# A nanobody interface on Sarcina Cas6

The target is the CRISPR-associated endoribonuclease Cas6 from Sarcina.

Target sequence: MKKKYYIETKVICFLKQDIARKDANYIIGNSINQSMFLDENLKELHKKSGFKFYSFDSFYPLSDKNGIYNKGSIYMFRLRSLNDNFANSIANILKKFQNEYFNVIAVEKNIRAKRTIESLISLTPIIITEKGSRGIKNDITTSCTPDAILTNLIKKYNSFNDTNISLEDVGEMFLLSQVTSKPLGMNYKGIKLIGLKYNFHIASNSLAQDLAFFAEAIGLGEKTSAIGSGFCHAVYL

Starting nanobody, numbered sequentially along the chain: QVQLVESGGGLVQPGRSLRLSCAASGYNLRLNPVAWYRQAPGKQRELVASIEVTGETNYADSVKGRFTISRDNGKNTVYLQMNSLKPEDTAVYYCNVPDFDYWGQGTQVTVSS

The two are predicted to dock like this:
Amino acid sequence: MKKKYYIETKVICFLKQDIARKDANYIIGNSINQSMFLDENLKELHKKSGFKFYSFDSFYPLSDKNGIYNKGSIYMFRLRSLNDNFANSIANILKKFQNEYFNVIAVEKNIRAKRTIESLISLTPIIITEKGSRGIKNDITTSCTPDAILTNLIKKYNSFNDTNISLEDVGEMFLLSQVTSKPLGMNYKGIKLIGLKYNFHIASNSLAQDLAFFAEAIGLGEKTSAIGSGFCHAVYL
Amino acid sequence: QVQLVESGGGLVQPGRSLRLSCAASGYNLRLNPVAWYRQAPGKQRELVASIEVTGETNYADSVKGRFTISRDNGKNTVYLQMNSLKPEDTAVYYCNVPDFDYWGQGTQVTVSS
Repeated sequence: MKKKYYIETKVICFLKQDIARKDANYIIGNSINQSMFLDENLKELHKKSGFKFYSFDSFYPLSDKNGIYNKGSIYMFRLRSLNDNFANSIANILKKFQNEYFNVIAVEKNIRAKRTIESLISLTPIIITEKGSRGIKNDITTSCTPDAILTNLIKKYNSFNDTNISLEDVGEMFLLSQVTSKPLGMNYKGIKLIGLKYNFHIASNSLAQDLAFFAEAIGLGEKTSAIGSGFCHAVYL
Repeated sequence: QVQLVESGGGLVQPGRSLRLSCAASGYNLRLNPVAWYRQAPGKQRELVASIEVTGETNYADSVKGRFTISRDNGKNTVYLQMNSLKPEDTAVYYCNVPDFDYWGQGTQVTVSS
């Protein structure tokens, strides 16, 4: 993988309304999309089918004991991208952005260099869905597995790098796969998607490390750019 | 079976210090956020401090600069160092893992002049 860094943008928000934790990622995702429509090139990126190669997490600090981010308080979310032009353009637009939910009061960009990854810990639920005869199904017991997560990651990696790596080529990337949450719901377009958090220990070989860095940047599973699912913390060697 | 056990509470004079511990069994505290709450008699339980998976910390305004949350991953323990204690810090202190709704039994802190 030629790209050796990603850009992380911290977006500091003043909340104008209470926001439920289960809705926060959808609201953040829609807010990013609204901001993209303010720039012609980003508007066209949003309209294209296929992978967008950016991810974001939920608000920091934690919601209150009732699962609410409070009106009148300041929160931050992180946005990561492997595309420098996107990262720079979206950061500039977000500096002045507001909607009914929050006002952006500060933006900070940081370059995050590739490092040897010991483990990936998901900070937001990882979503894997399947399609049935009537649309998307989300059966957590059969869909959100380490193999399904890795298959999805390889597909995105191949699309980004113009490669044709198979699951067989990767071999054993996840030396340990540990579920770290109960099933957690994320609201998406009027439906509730169920995901799991994981801790993955990463193999030391070059391909596993390239895939782990890619996942650190763009997230694990589906909907990483839509609702910020599968946003990861990397523990470095 | 997951268990959280708080310890380190007690009776102390104002201005003194205590260190609370939250030890876990059956669960690795590094993998999720951990929070300390407190509840005084007749009051609602309130957030005191939290530590994220990333290590980032957050504090209630009433304890900023006096209390420090930390995590020792080798001992699977989260601490609350409480300095410059005041009578209004008197409460039962609980540790919590929000994503699993795990709570400890609580430890009493009493600050009496």

None of these binders has been made or assayed, and all structures and binding effects are computed predictions.

## Loop contacts with the target's strands

The first variant combines L31→H in CDR1 with T54→L in CDR2. Binder L31 packs against the target's I121, T180 and N199, while T54 rests on target H233. In this model, the pair appears to leave the binder much worse at binding. No reliable pose emerges, so the starting design remains the baseline. A polar ring may suit the surface around I121 poorly, or leucine may crowd H233.

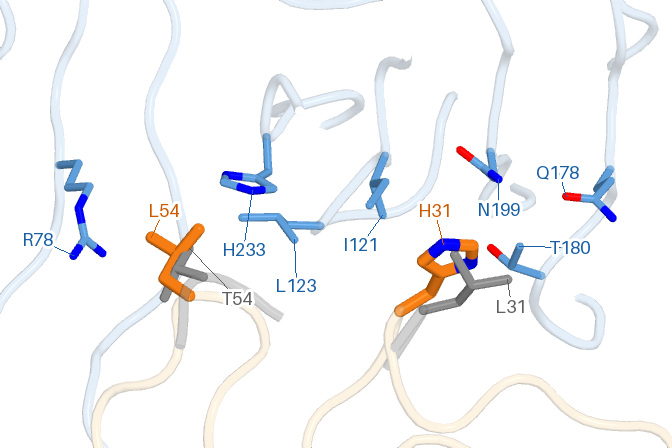
L31→H and T54→L near target I121, T180, N199 and H233, with old side chains in gray, new ones in orange and target residues in blue. In every panel, a dashed line is a polar contact in that particular model; a bond that most other predictions lack is treated as absent in the text.

T54→P again alters the contact with H233, and the accompanying D99→P replaces a CDR3 aspartate that forms a salt bridge with target K197. Applied to this binder, these edits are predicted to be highly detrimental to binding. The complex cannot be placed with confidence. Proline cannot sustain the salt bridge, and it also restricts the backbone of both loops, so either effect could contribute.

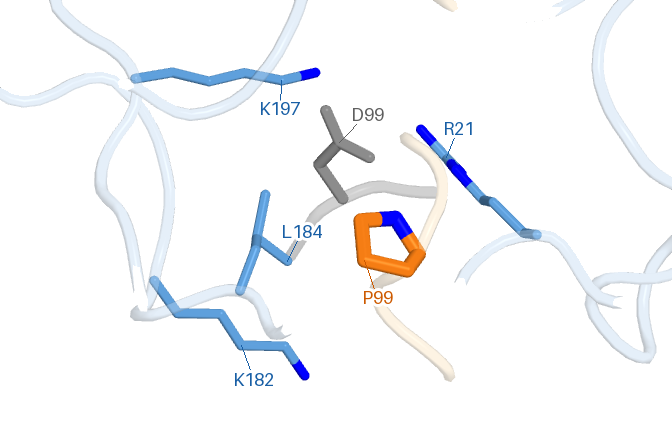
D99→P, laid onto the baseline pose, with target R21, K182, L184 and K197.

The next variant joins L31→Q, at the contact with I121, T180 and N199, to D99→Y, at the salt bridge. Bearing these substitutions, the binder is expected to bind far less strongly. Its position on the target is uncertain. The simultaneous loss of a nonpolar side chain and a charge pair is a plausible cause, although their shares cannot be separated.

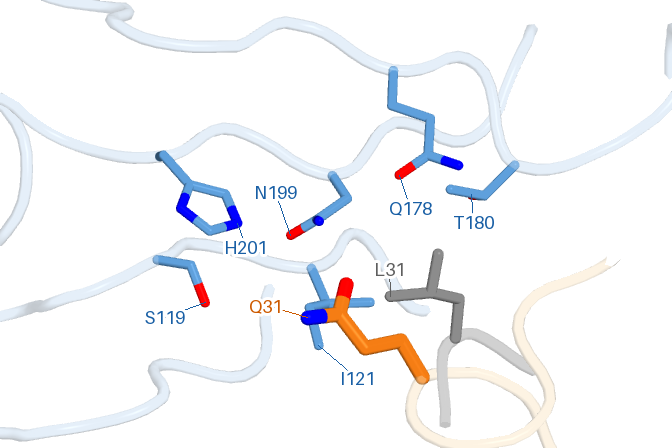
L31→Q, laid onto the baseline pose, with target I121, Q178, T180 and N199.

T54→P, beside H233, is then paired with F100→E, which replaces a CDR3 ring lying against target T180 and S181. In the model, this combination appears to leave the binder worse at binding. Binder P54 packs on target L123 as well as H233, while E100 contacts S181 and K182 and makes a backbone hydrogen bond with K182. Position 100 no longer covers T180, and the new contacts may not repay that loss. The baseline is kept.

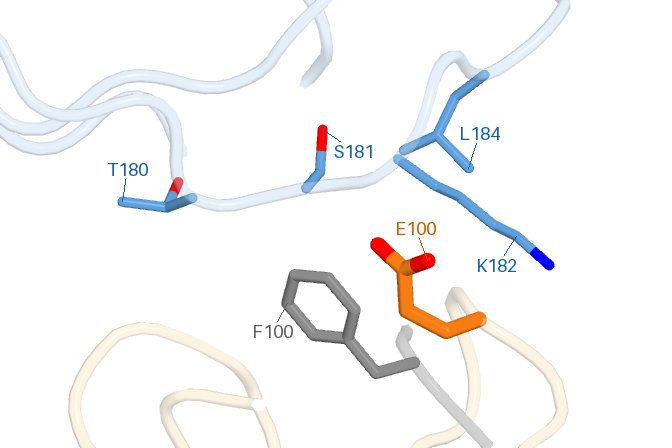
F100→E with target T180, S181, K182 and L184.

D99→W and F100→S together alter the CDR3 residues that engage K197, T180 and S181. The pair is predicted to be severely detrimental to binding, and it yields no dependable pose. Tryptophan puts neutral bulk where an acid met a lysine, and serine is probably too small to cover the surface beneath the phenylalanine.

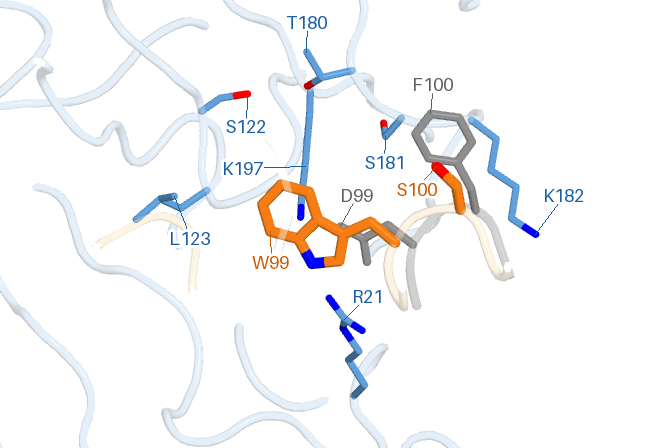
D99→W and F100→S, laid onto the baseline pose, with target T180, S181, K182 and K197.

L31→I changes the branching of the side chain that meets I121, T180 and N199, and T54→L enlarges the one on H233. With both substitutions, the binder is expected to bind much more weakly. Again, no credible arrangement is found. Since isoleucine is as nonpolar as leucine, shape may matter at position 31. Alternatively, L54, which this variant shares with the first, could account for both results.

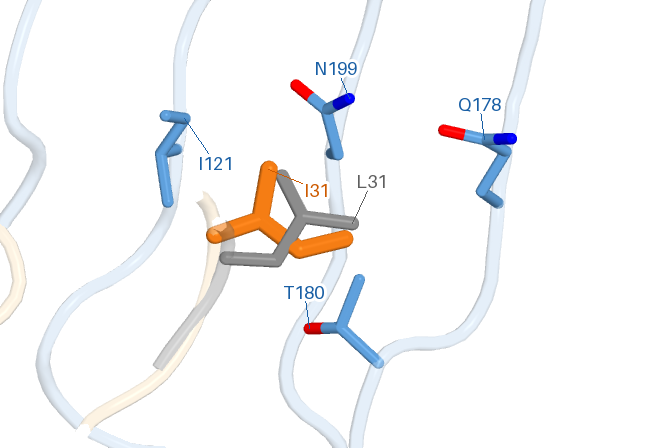
L31→I with target I121, Q178, T180 and N199.

## The periphery and the target's Y60–K65 loop

R30→S shortens a CDR1 residue that only grazes target I121, N199 and V235, while E56→D shortens a CDR2 residue packed on target Y60. In this model, the edits appear to leave the binder better at binding, and the variant becomes the baseline. S30 still brushes I121, and D56 stays on Y60. These contacts do not explain the gain, though shedding a long, flexible arginine that does little at the interface could help.

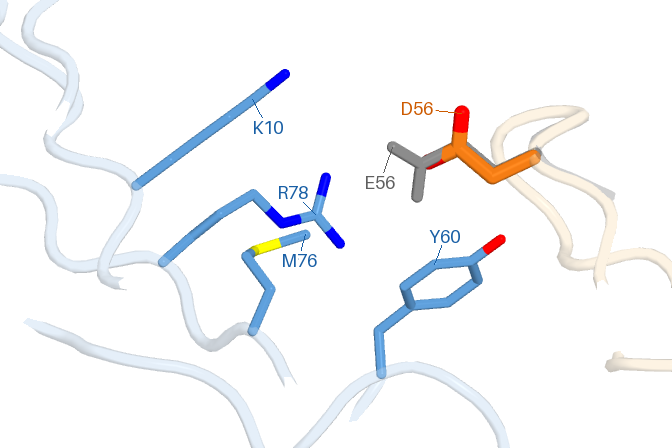
E56→D with target K10, Y60, M76 and R78.

F100→L, made alone, replaces the ring on target T180 and S181 with an aliphatic side chain. Applied to the new baseline, it is predicted to be roughly neutral for binding and is not carried forward. L100 keeps the contact with S181 but not with T180. A sizeable nonpolar group therefore seems sufficient here, and the T180 contact is apparently dispensable at this position.

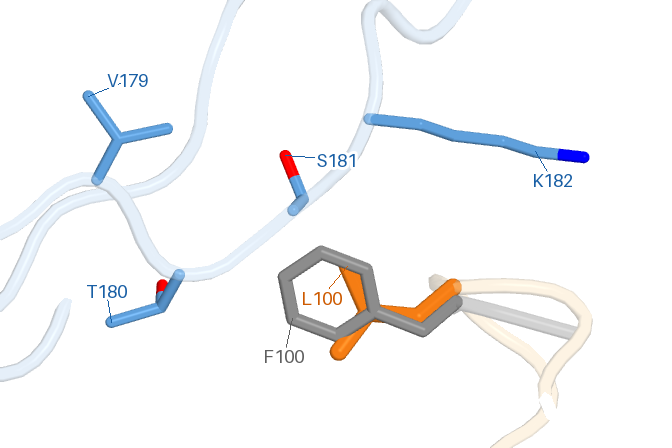
F100→L with target V179, T180, S181 and K182.

A35→Q lengthens a CDR1 residue that has no consistent contact with the target. Bearing this substitution, the binder is expected to bind far more strongly, and the variant is adopted as the baseline. Q35 forms a hydrogen bond to the backbone of target S63. In the binder's framework, Y37 gains a hydrogen bond to the backbone of target K65, and L47 packs on target D64. Binder D99 gives up a salt bridge with target R21 but comes to rest against S181. Glutamine probably spans a gap that alanine leaves open, helping the framework settle against this loop.

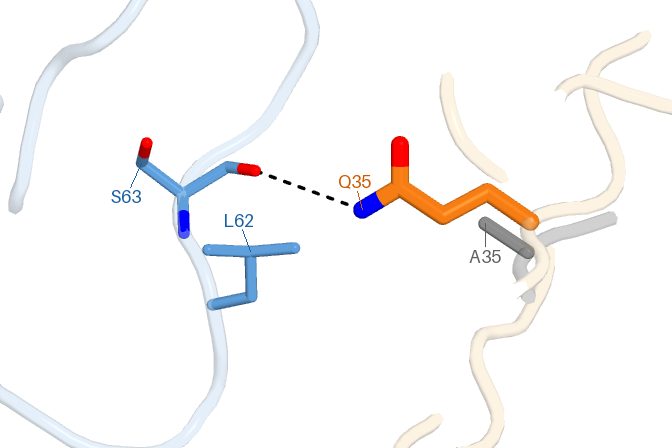
A35→Q with target L62 and S63.

N58→S shortens the CDR2 residue on target P61, and F100→P replaces a ring that now touches T180, S181 and K182. In the model, the pair appears to leave the binder much worse at binding, so the baseline stands. S58 still packs on P61, whereas P100 makes only glancing contact with K182. The neighbouring D99 loses its packing on S181 and K197 and its backbone hydrogen bond with K182, although binder N32 gains a hydrogen bond to K197. Because the losses cluster in CDR3, distortion by proline is the likelier explanation.

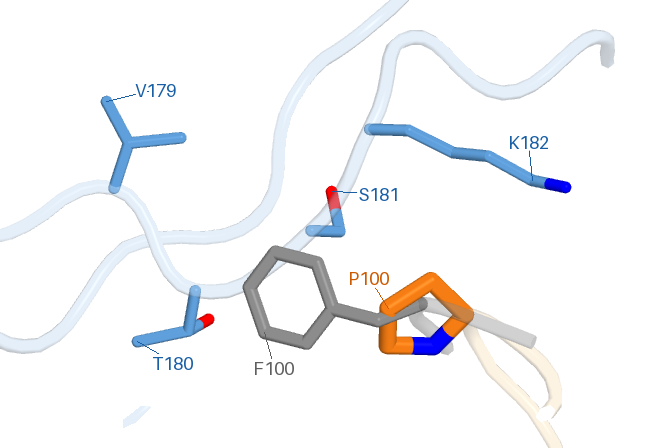
F100→P with target V179, T180, S181 and K182.

L31→K introduces a charge at the contact with I121, T180 and N199, and N58→Y places a larger residue at P61. These edits are predicted to be strongly detrimental to binding, and the binding mode is left unresolved. Lysine may be costly to bury against I121, or tyrosine may not fit beside P61.

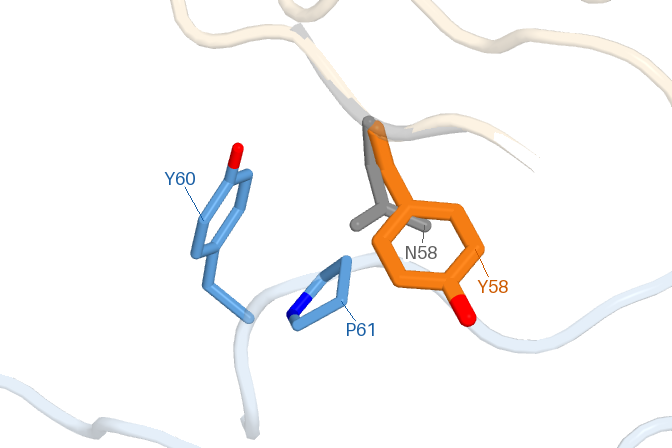
N58→Y, laid onto the baseline pose, with target Y60 and P61.

P33→I alters the CDR1 residue packed on target L62, and T57→V alters a CDR2 residue that makes a backbone hydrogen bond with target Y60. Carrying both, the binder is expected to bind more strongly, and this variant becomes the baseline. I33 remains on L62, and V57 preserves the hydrogen bond, which needs no side-chain hydroxyl. Isoleucine may complement the leucine better, but neither edit is examined alone. Q35 loses its hydrogen bond to S63, so that bond does not seem essential in this setting.

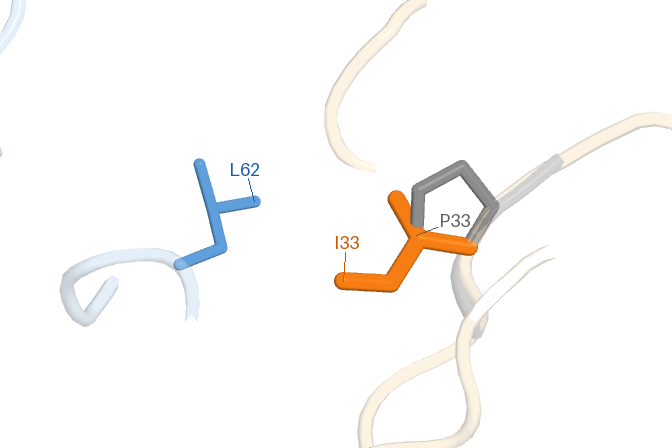
P33→I with target L62.

## CDR contacts on both sides of the site

Q35→A restores alanine at a position now only lightly touching target L62 and S63, while T54→P changes the residue on H233. In this model, the combination appears to leave the binder far worse at binding. It produces no trustworthy pose and is set aside. Glutamine may still fill useful space without its hydrogen bond, but every variant containing P54 has also fallen below its baseline.

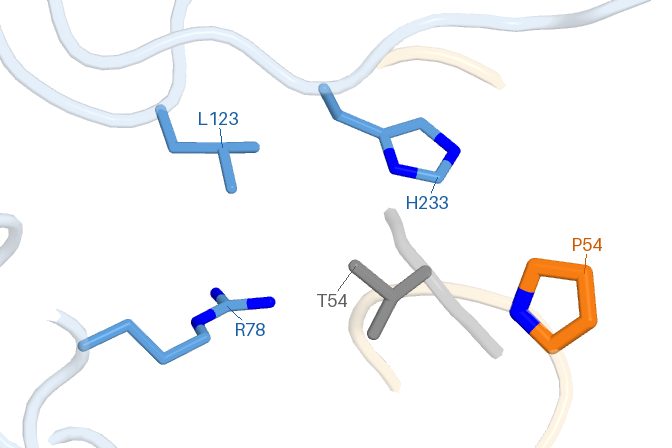
T54→P, laid onto the baseline pose, with target R78, L123 and H233.

N32→D changes a CDR1 amide that hydrogen-bonds to the backbone of target T180, and P98→A changes a CDR3 residue packed on L62. Together they are predicted to be very detrimental to binding, and no convincing complex results. If N32 donates its hydrogen bond, aspartate could not take over that role. Alanine may also loosen CDR3 and cover less of L62.

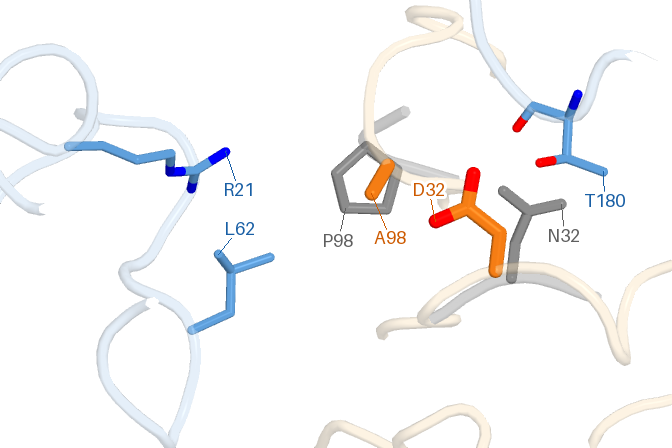
P98→A and N32→D, laid onto the baseline pose, with target R21, L62 and T180.

F100→K, made alone, replaces the ring on T180 and S181 with a positively charged chain. Bearing this substitution, the binder is expected to bind far less strongly, and the baseline is retained. The pose is too uncertain to assign contacts. Given that leucine is tolerated, the likely cause is a loss of nonpolar bulk combined with repulsion from the nearby target K182.

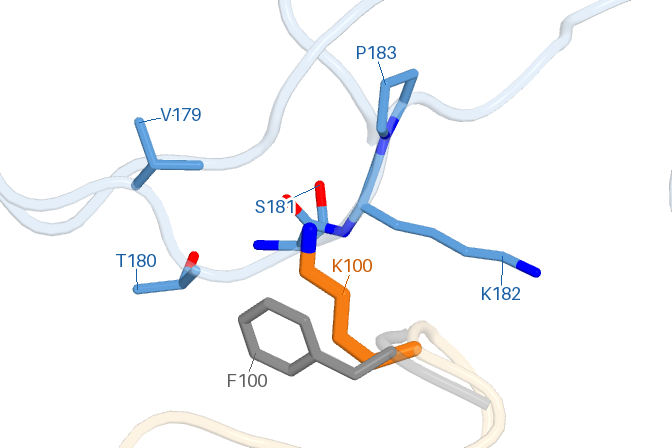
F100→K, laid onto the baseline pose, with target T180, S181, K182 and P183.

## The assembled interface

The best design carries R30→S, P33→I, A35→Q, E56→D and T57→V. It is predicted to bind far better than the starting nanobody, and its interface is modelled with confidence.

Final sequence: QVQLVESGGGLVQPGRSLRLSCAASGYNLSLNIVQWYRQAPGKQRELVASIEVTGDVNYADSVKGRFTISRDNGKNTVYLQMNSLKPEDTAVYYCNVPDFDYWGQGTQVTVSS

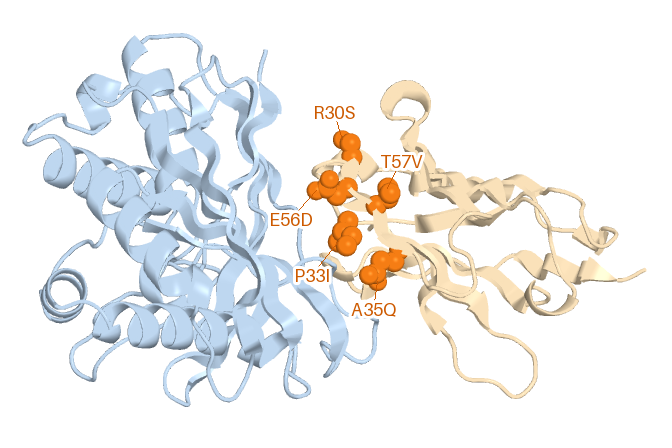
The whole final complex, with the target in pale blue, the binder in pale orange and the side chains that differ from the start as orange spheres.

The predictions favor a binder that engages both the target's Y60–K65 loop and the strand surface beside it. Along the loop, binder E52 and D56 pack on Y60, V57 makes a backbone hydrogen bond with it, N58 meets P61, and the nonpolar I33 and P98 cover L62. Framework L47 contacts D64, while Y37, R45 and W103 gather around K65. Glutamine in place of alanine at binder position 35 is the only edit shown to give a predicted gain on its own. The shorter S30 and D56 are favored as a pair, as are I33 and V57.

Across the strands, the predictions favor keeping binder L31 and V53 against target I121, the N32 amide at the T180 backbone, a small threonine at 54 on H233, and an acid at 99 opposite K197. This evidence is less direct, since V53 is never varied and the others change only in pairs. Position 100 suits a large nonpolar residue, either phenylalanine or leucine, and lysine there is clearly disfavored. With the same caution about paired edits, the models argue against replacing L31 or D99, placing proline or leucine at 54, or placing proline, serine or glutamate at 100.